Q: The target is a bacterial DUF2283 domain-containing protein, and the binder is an antibody Fv.

Target: MKIEYDKEADALYIQLREAYVSDNIDIEEGITVDLDEKRHIVGIEVLDASKKLSLKDLVNITIENLPIEKVETSTV

Starting design: VH: QVQLQESGAGLVKPSETLSLTCGVAGGSISSKYWSWIRQPPGKGLEWIGEILHTGATNYNPSLKSRVTISVDTSKSQFSLKLSSVTAADTAVYYCARSKGRVFYPGYFDYWGQGTLVTVSS VL: DIQMTQSPSILSASVGDRVTITCRASQSINRYLAWYQQKPGKAPTLVIYDASKLQSGVPSRFSGTESGTEFTLTISSLQPDDFATYYCQQYHDLPLTFGQGTKLEIK

Folding the sequences together gives this model.
């Protein structure tokens, strides 16, 4: 996952995965979801990002409850 | 429905500055790129550049040294200035709404009717 | 810069014909290609985007296809309203570039 910010445009891009963007959907003014050919989400573009969120909050990303599968070794 | 209308002087003297304004009606000027595109008489289309409501611009490198695009969101207008014009700058000038975004360029879904600007002494 | 080369420059055809206009990109542009129709004295109008998707209100006789760097606009049964100049435009990279145009004329 890659997050890019363009200071001149005040635009944030959240790339969820690498894929070619073949279509997009405006969810609301200044928020666009990018889709691949199979209409799966590729990324999200947020305009006027500093007005919609605190850019300093992006420095502190917390991922809770990430499922990490436990590796079990049987000795019995 | 978005509607675009070009305005400005149709005759400009060589070495002077071409100046056009595009009025945007029926939609928000925010959250879209707005472009200028030109077409010399009997010839093809050339993208000049684009602007976002924040003032961020992208210019065709072939024209970048002479081009200024600006936006006035309070008037729902954006403008083109092309300096040091010659006869080669005679063309129909179109304003257009781009479906492109900051991170992905786009195509044009709405065009103004175009305005002919002639560069002549 | 990505160069877009159209062929033919002029195409003469009759009403009812199936016509094909070709646009070739100088490098890979994926599906980031649009087709425009322009009638004399008028602004261009969008026909096809994303190489093959029909713009709303455009007749279904228009279609677009891609193969590598070659893109095709097809009109399956030419109508009088279809005589115009057609342009392709890539939007893979800046600067945005257009093909030089194909004039479709009545035979």
């Amino acid at each position: 996952m890659k997050i890019e910010y363009d200071k001149e445009a005040d635009a944030l891009y959240i790339q969820l995965r690498e894929a070619y963007v073949s279509d997009n959907i405006d969810i609301e003014e200044g928020i666009t979801v990018d889709l691949d050919e199979k209409r799966h989400i590729v990324g999200i573009e947020v305009l006027d990002a500093s007005k919609k969120l605190s850019l300093k909050d992006l420095v502190n990303i917390t991922i809770e409850n990430l499922p990490i599968e436990k590796v079990e070794t049987s000795t019995v | 429905q978005v509607q675009l209308q070009e305005s400005g002087a149709g005759l400009v003297k060589p070495s002077e500055t071409l100046s056009l304004t595009c009025g945007v009606a029926g939609g928000s000027i925010s959250s879209k790129y707005w472009s200028w595109i030109r077409q010399p008489p009997g010839k093809g289309l050339e993208w000049i550049g684009e602007i976002l409501h924040t003032g961020a611009t992208n210019y065709n490198p072939s024209l970048k040294s002479r081009v200024t695009i600006s936006v006035d969101t309070s008037k729902s207008q954006f403008s083109l200035k092309l300096s040091s014009v010659t006869a080669a700058d005679t063309a129909v000038y179109y304003c257009a709404r781009s479906k492109g975004r900051v991170f992905y360029p786009g195509y044009f879904d709405y065009w103004g009717q175009g305005t002919l600007v002639t560069v002549s002494s | 810069d990505i160069q877009m080369t159209q062929s033919p420059s002029i195409l003469s055809a009759s009403v009812g014909d199936r016509v094909t206009i070709t646009c070739r990109a100088s490098q890979s542009i994926n599906r980031y290609l649009a087709w425009y129709q322009q009638k004399p004295g008028k602004a261009p109008t969008l026909v096809i985007y994303d190489a093959s998707k029909l713009q709303s209100g455009v007749p279904s006789r228009f279609s677009g296809t891609e193969s590598g760097t070659e893109f095709t606009l097809t009109i399956s049964s030419l109508q009088p309203d279809d005589f115009a100049t057609y342009y392709c435009q890539q939007y893979h990279d800046l600067p945005l570039t257009f093909g030089q145009g194909t004039k479709l004329e009545i035979k």

How does the antibody sit?

A: The structures and binding effects here all come from computer models, not measurements. Numbering runs sequentially along each chain.

CDR-H3 lies against the target's strands. Heavy V102 and F103 cover a patch around target D6, A11 and Y13, and both hydrogen-bond through their backbones to target E45. Heavy R101 pairs with target D34 and E45. CDR-H2 meets the helical target residues E8 and A9, CDR-H1 reaches target D26 and E29, and CDR-L1 sits by target Y20 and V21.

Q: Compared with this starting reference, does heavy S28H improve binding?

A: No, predicted binding is on a par. The CDR-H1 serine hydrogen-bonds to target E29, whereas histidine only grazes it, so that bond seems dispensable. Serine stays.

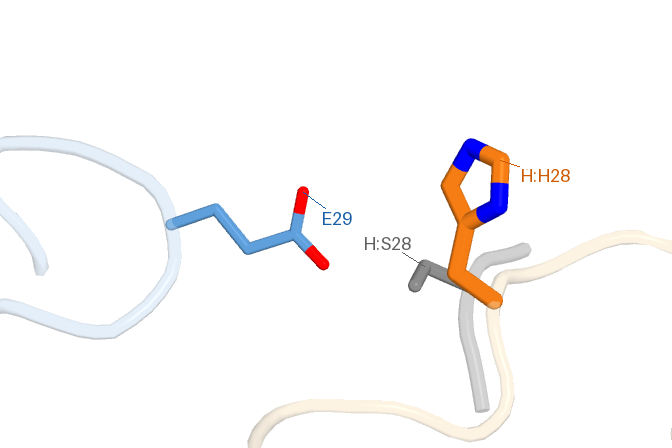
Heavy S28H beside target E29, with the old side chain gray, the new one orange and target residues blue. The close-ups each come from a single predicted structure, whose polar contacts are dashed; the text counts only contacts that most of the models share.

Q: Where does heavy V102Y stand?

A: Far behind the reference in the predictions, so it is dropped. Valine nestles against target D6, A9 and A11, while the tyrosine design cannot be placed reliably. The site may be too tight for a large ring.

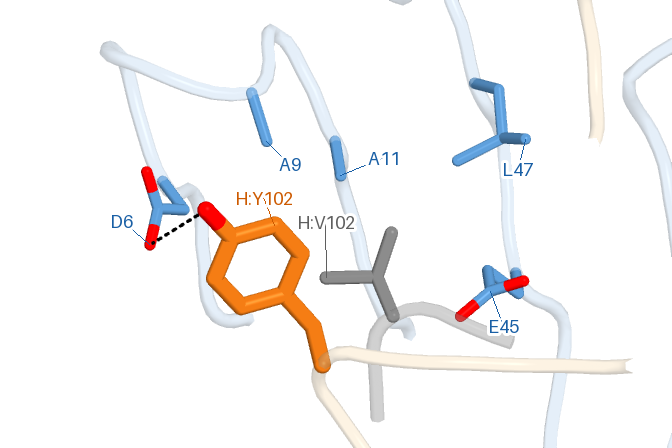
Heavy V102Y with target D6, A9, A11, E45 and L47.

Q: Does heavy L52G + light D50T make it bind better?

A: No, it is predicted to bind worse, and neither change is kept. Heavy L52 rests on target A9, and light D50 in CDR-L2 brushes target S22. The new pose is uncertain. Glycine would remove nonpolar packing, but either change could be responsible.

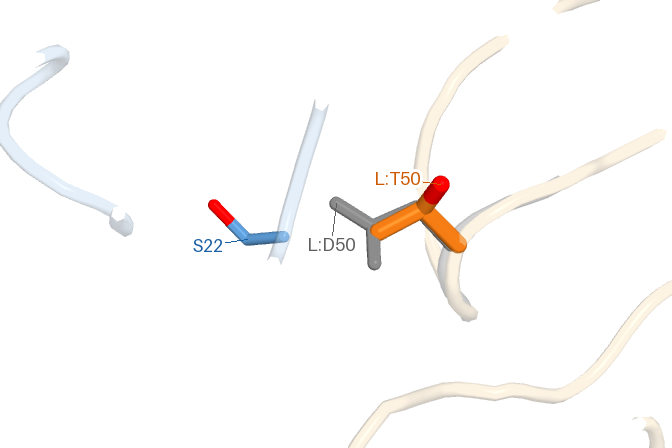
Light D50T, laid onto the earlier design's pose, near target S22.

Q: Should I expect heavy F103V + light Y32M to leave binding intact?

A: Expect a large change for the worse. Heavy F103 spans target E4, D6, A11, L12, Y13 and E45, and light Y32 hydrogen-bonds to the backbone of target V21. No dependable pose emerges afterward. Valine probably cannot cover the ring's footprint, though its effect is not isolated. The reference stands.

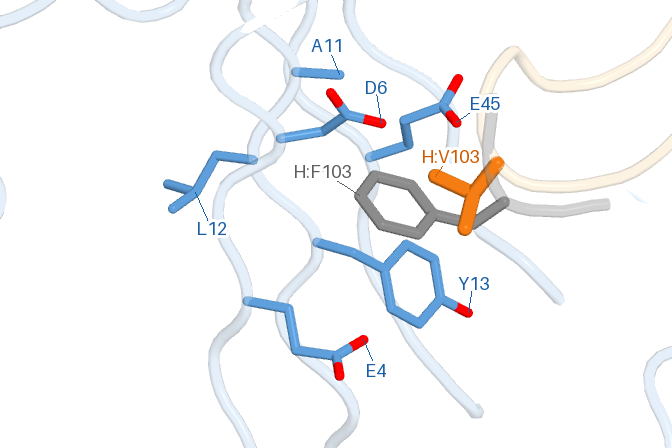
Heavy F103V with target E4, D6, A11, L12, Y13 and E45.

Q: Does light Y32I give the target a stronger partner?

A: No, an equivalent one by prediction, and it is not adopted. Isoleucine gives up the bond to target V21 and finds no lasting contact. That tolerance points toward heavy F103V as the previous design's problem, although methionine may behave differently.

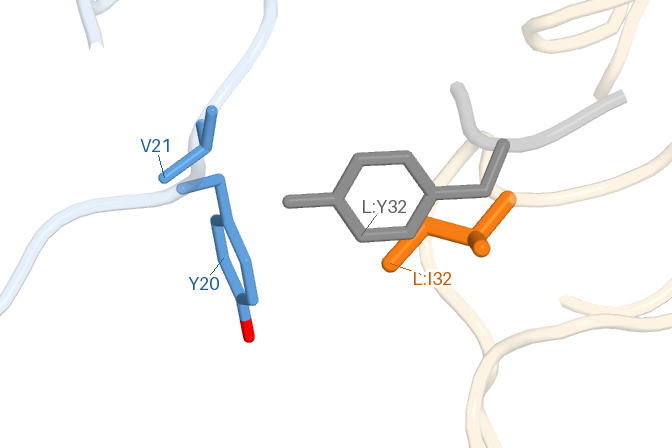
Light Y32I beside target Y20 and V21.

Q: What is the impact of heavy S28T?

A: Computed binding strength is essentially unaffected, so serine remains. Threonine only skims target E29, and heavy S30 takes over the hydrogen bond. Heavy K32 also loses its salt bridge to target D26. This edge seems able to rearrange cheaply.

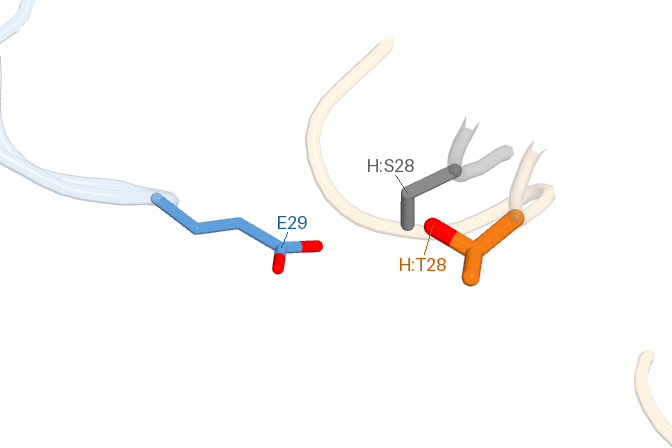
Heavy S28T beside target E29.

Q: Does light R31H improve on the reference?

A: No, modelled binding is comparable, and arginine stays. A CDR-L1 salt bridge to target E37 gives way to a hydrogen bond with the backbone of target V21, plausibly an even trade.

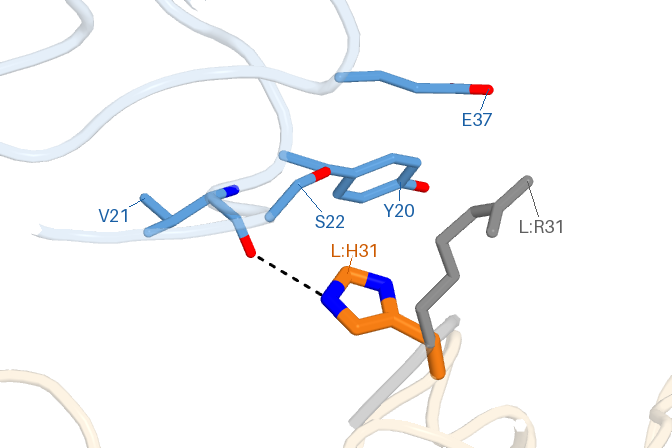
Light R31H with target Y20, V21, S22 and E37.

Q: Where does heavy K32E + K99V + R101D + Y104I stand?

A: Far behind in predicted binding, with no trustworthy pose, so it is discarded. In the reference, heavy K32 pairs with target D26, heavy R101 with target D34 and E45, and heavy Y104 lies on target Y13 and V21. Heavy K99 has no stable partner. Placing acids opposite acids probably causes repulsion, but the four changes cannot be separated.

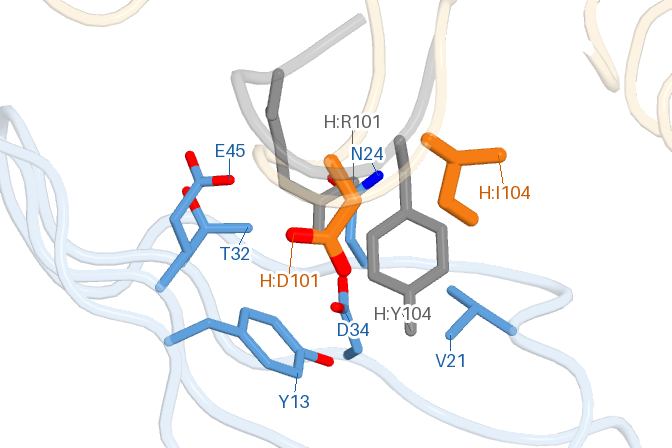
Heavy R101D + Y104I, laid onto the earlier design's pose, with target Y13, V21, D34 and E45.

Q: Does heavy Y104R + light Y32D bind better?

A: Yes, predicted binding goes up, and this becomes the reference. Heavy R104 keeps the packing on target V21 but not Y13, while light D32 loses the bond to target V21. These contacts do not explain the gain. Arginine may suit the acidic surroundings, including target D34, but neither change can be credited alone.

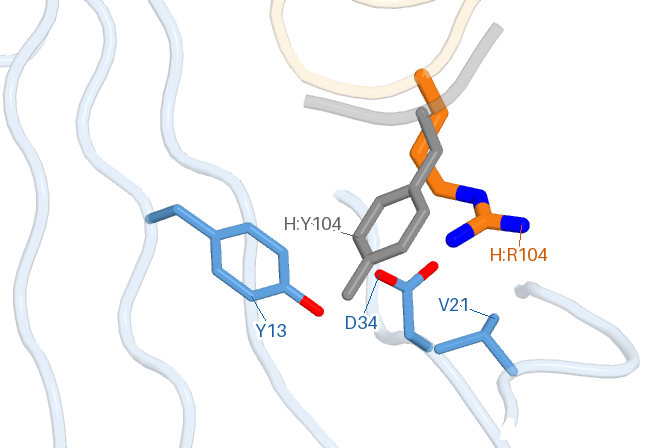
Heavy Y104R with target Y13, V21 and D34.

Q: Should I expect heavy S30N + A56K + R101T + light N30S to alter binding?

A: Yes, for the better in the predictions, and all four carry forward. Heavy N30 hydrogen-bonds to target E29, which serine hardly reached. Heavy K56 keeps alanine's packing on target E8 and A9 and adds a salt bridge to target D6. Heavy T101 still touches target E45 but gives up target T32 and the bridge to D34. Light S30 stays against target Y20.

Elsewhere, heavy S28, H53 and K99 gain contacts with target E29, L47 and N24 respectively, while heavy F103 loses target L12 and E45. The additions may outweigh the losses, though each change's share is unknown.

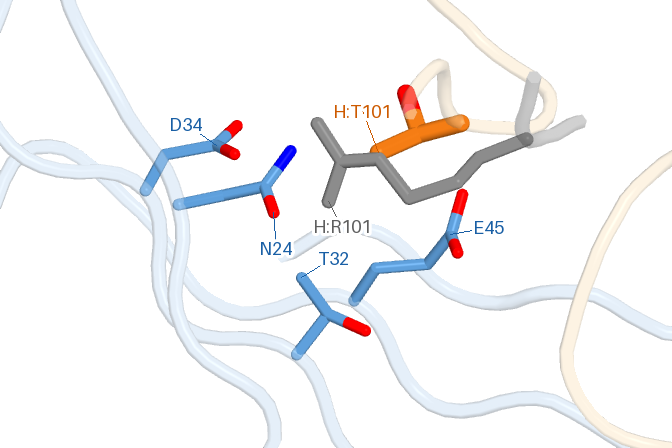
Heavy R101T with target N24, T32, D34 and E45.

Q: Does heavy V102K + F103H make a stronger partner?

A: No, a much weaker one is predicted, and the reference holds. Valine and phenylalanine both pack around target D6 and A11, whereas their replacements yield no convincing pose. Despite the nearby acids, this patch appears to prefer nonpolar side chains.

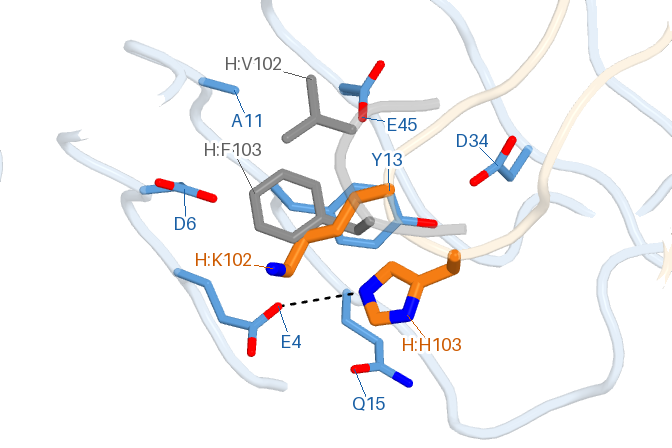
Heavy V102K + F103H with target E4, D6, A11, Y13 and E45.

Q: What does heavy S98N do to binding strength?

A: Computed strength increases, making this the new reference. Neither residue at this CDR-H3 position holds a target contact. However, heavy T101 gains packing on target T32, and heavy F103 recovers its packing and backbone bond with target E45. Asparagine may act indirectly by shaping the loop.

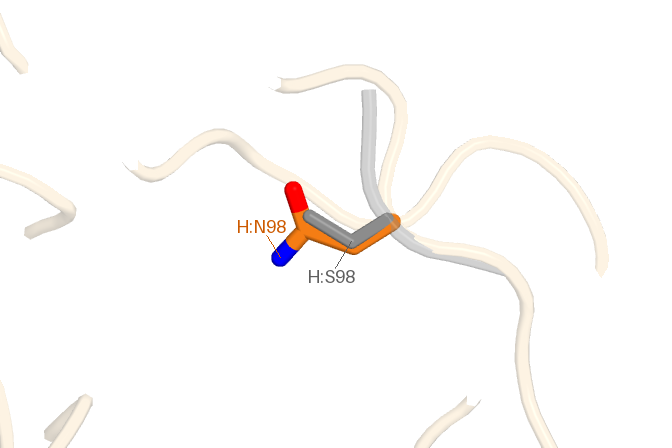
Heavy S98N, with no target residue close enough to be drawn.

Q: Does heavy S28L + V102I + F103I + Y107F improve binding?

A: No, predicted binding declines sharply, and nothing is kept. Heavy I102 shifts from target D6 and A9 toward Y13, heavy I103 retains only target Y13, and both backbone bonds to target E45 vanish. Heavy L28 touches target E29 without a hydrogen bond, and heavy F107 loses a faint contact with target D23. Hydrogen bonds from heavy K99 and R104 to target N24 and Y13 go too. A poorer CDR-H3 fit is a likely cause, suggesting that nonpolar character alone is not enough.

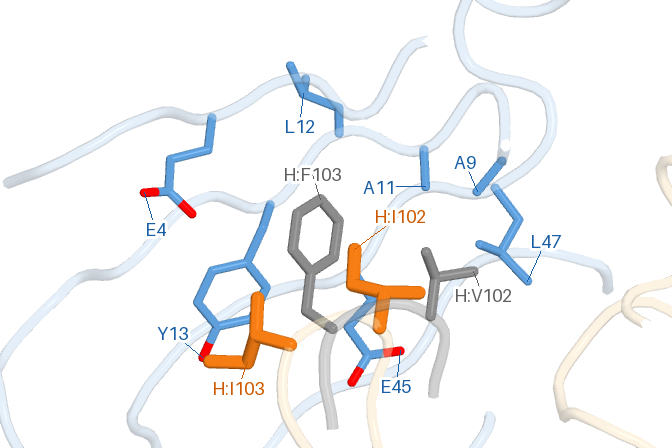
Heavy V102I + F103I with target E4, A9, A11, Y13 and E45.

Q: Where does heavy T101Y stand?

A: Far behind the reference, as modelled, so threonine stays. Threonine sits against target T32 and E45. Tyrosine leaves the former, reaches target Y13 and hydrogen-bonds to target D34. Heavy F103 and light Y49 gain contacts with target L12 and D23, but heavy V102 loses its packing on target E45. The added contacts make the size of the loss hard to explain. Perhaps the rigid ring crowds the loop.

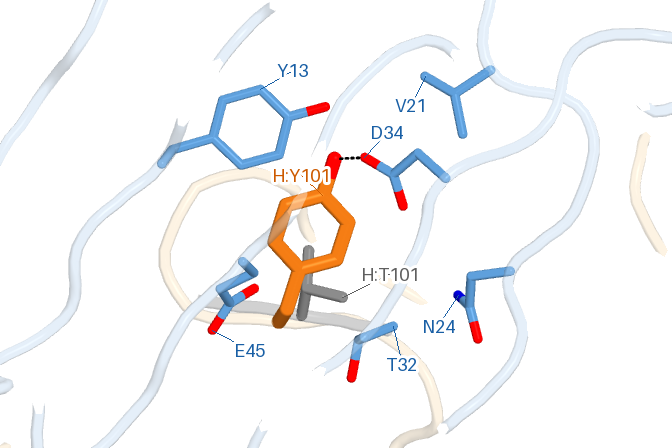
Heavy T101Y with target Y13, T32, D34 and E45.

Q: Does light Y49G make it bind better?

A: No, predicted binding stays about the same, and tyrosine is retained. This framework residue only brushes target S22 and D23, and glycine reaches neither. Light R31 and D50 lose hydrogen bonds to target S22, and light K53 approaches the similarly charged target R39. This margin seems forgiving.

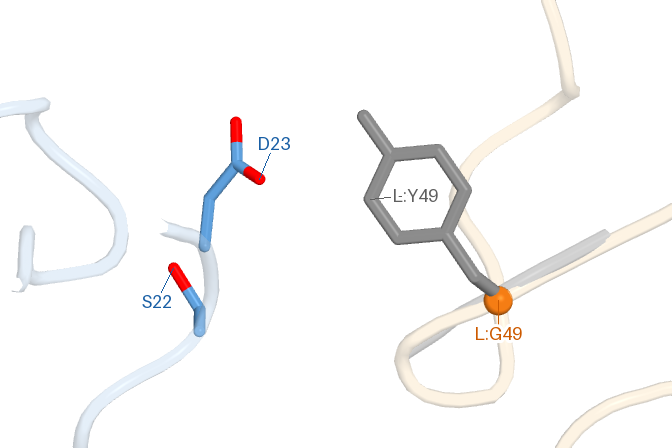
Light Y49G beside target S22 and D23.

Q: Should I expect heavy S31G + K32R + V102P + light D32Y to leave binding intact?

A: Expect it to become much worse, so the reference is unchanged. Beforehand, heavy S31 grazes target G30 and L47, heavy K32 pairs with target D26, and light D32 hydrogen-bonds to target Y20. The new design has no reliable placement. Proline lacks the backbone NH that heavy V102 presumably offers target E45, which makes it a suspect, though the other changes may contribute.

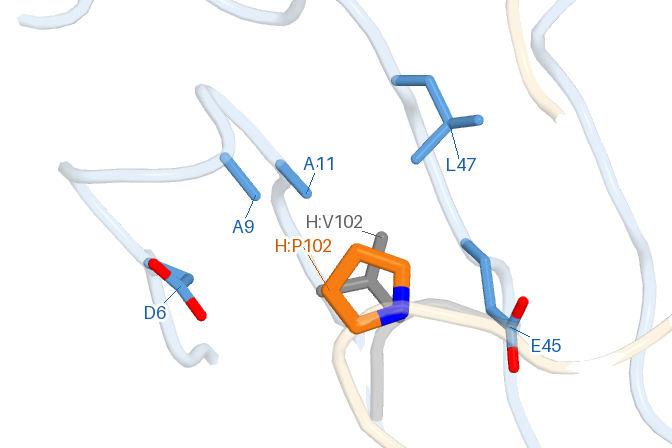
Heavy V102P with target D6, A9, A11, E45 and L47.

Q: Which design is best overall?

A: The one carrying heavy S30N + A56K + S98N + R101T + Y104R and light N30S + Y32D. It is predicted to bind far better than the start, and its interface is modelled with confidence.

Its sequence: VH: QVQLQESGAGLVKPSETLSLTCGVAGGSINSKYWSWIRQPPGKGLEWIGEILHTGKTNYNPSLKSRVTISVDTSKSQFSLKLSSVTAADTAVYYCARNKGTVFRPGYFDYWGQGTLVTVSS VL: DIQMTQSPSILSASVGDRVTITCRASQSISRDLAWYQQKPGKAPTLVIYDASKLQSGVPSRFSGTESGTEFTLTISSLQPDDFATYYCQQYHDLPLTFGQGTKLEIK

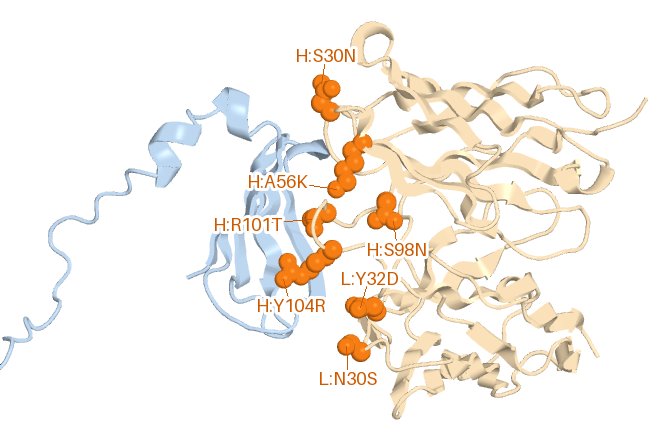
The whole final complex, with the target pale blue, the binder pale orange and side chains that differ from the start as orange spheres.

Q: What does this target want from a binder?

A: The predictions favor a closely fitted nonpolar center: compact valine at heavy 102 and aromatic phenylalanine at heavy 103, over target A11 and Y13, with both backbones bonded to target E45. Every design that alters either fares far worse, although only heavy V102Y is tested alone. Nearby, they favor asparagine at heavy 98 and threonine over tyrosine at heavy 101.

Around that center, the best model sets positive side chains against acids: heavy K32, K56 and R104 pair with target D26, D6 and D34, and light R31 with target E37. Heavy L52 and T54 cover target A9, while small polar light S30 and D32 meet target Y20. Several of these arrive in groups, so their individual value is uncertain.

Heavy 28 and light 31, 32 and 49 tolerate the single changes tried without benefiting. The predictions argue against extra bulk, charge or proline at heavy 102, a smaller or more polar residue at heavy 103, and probably acids facing the target's own acids.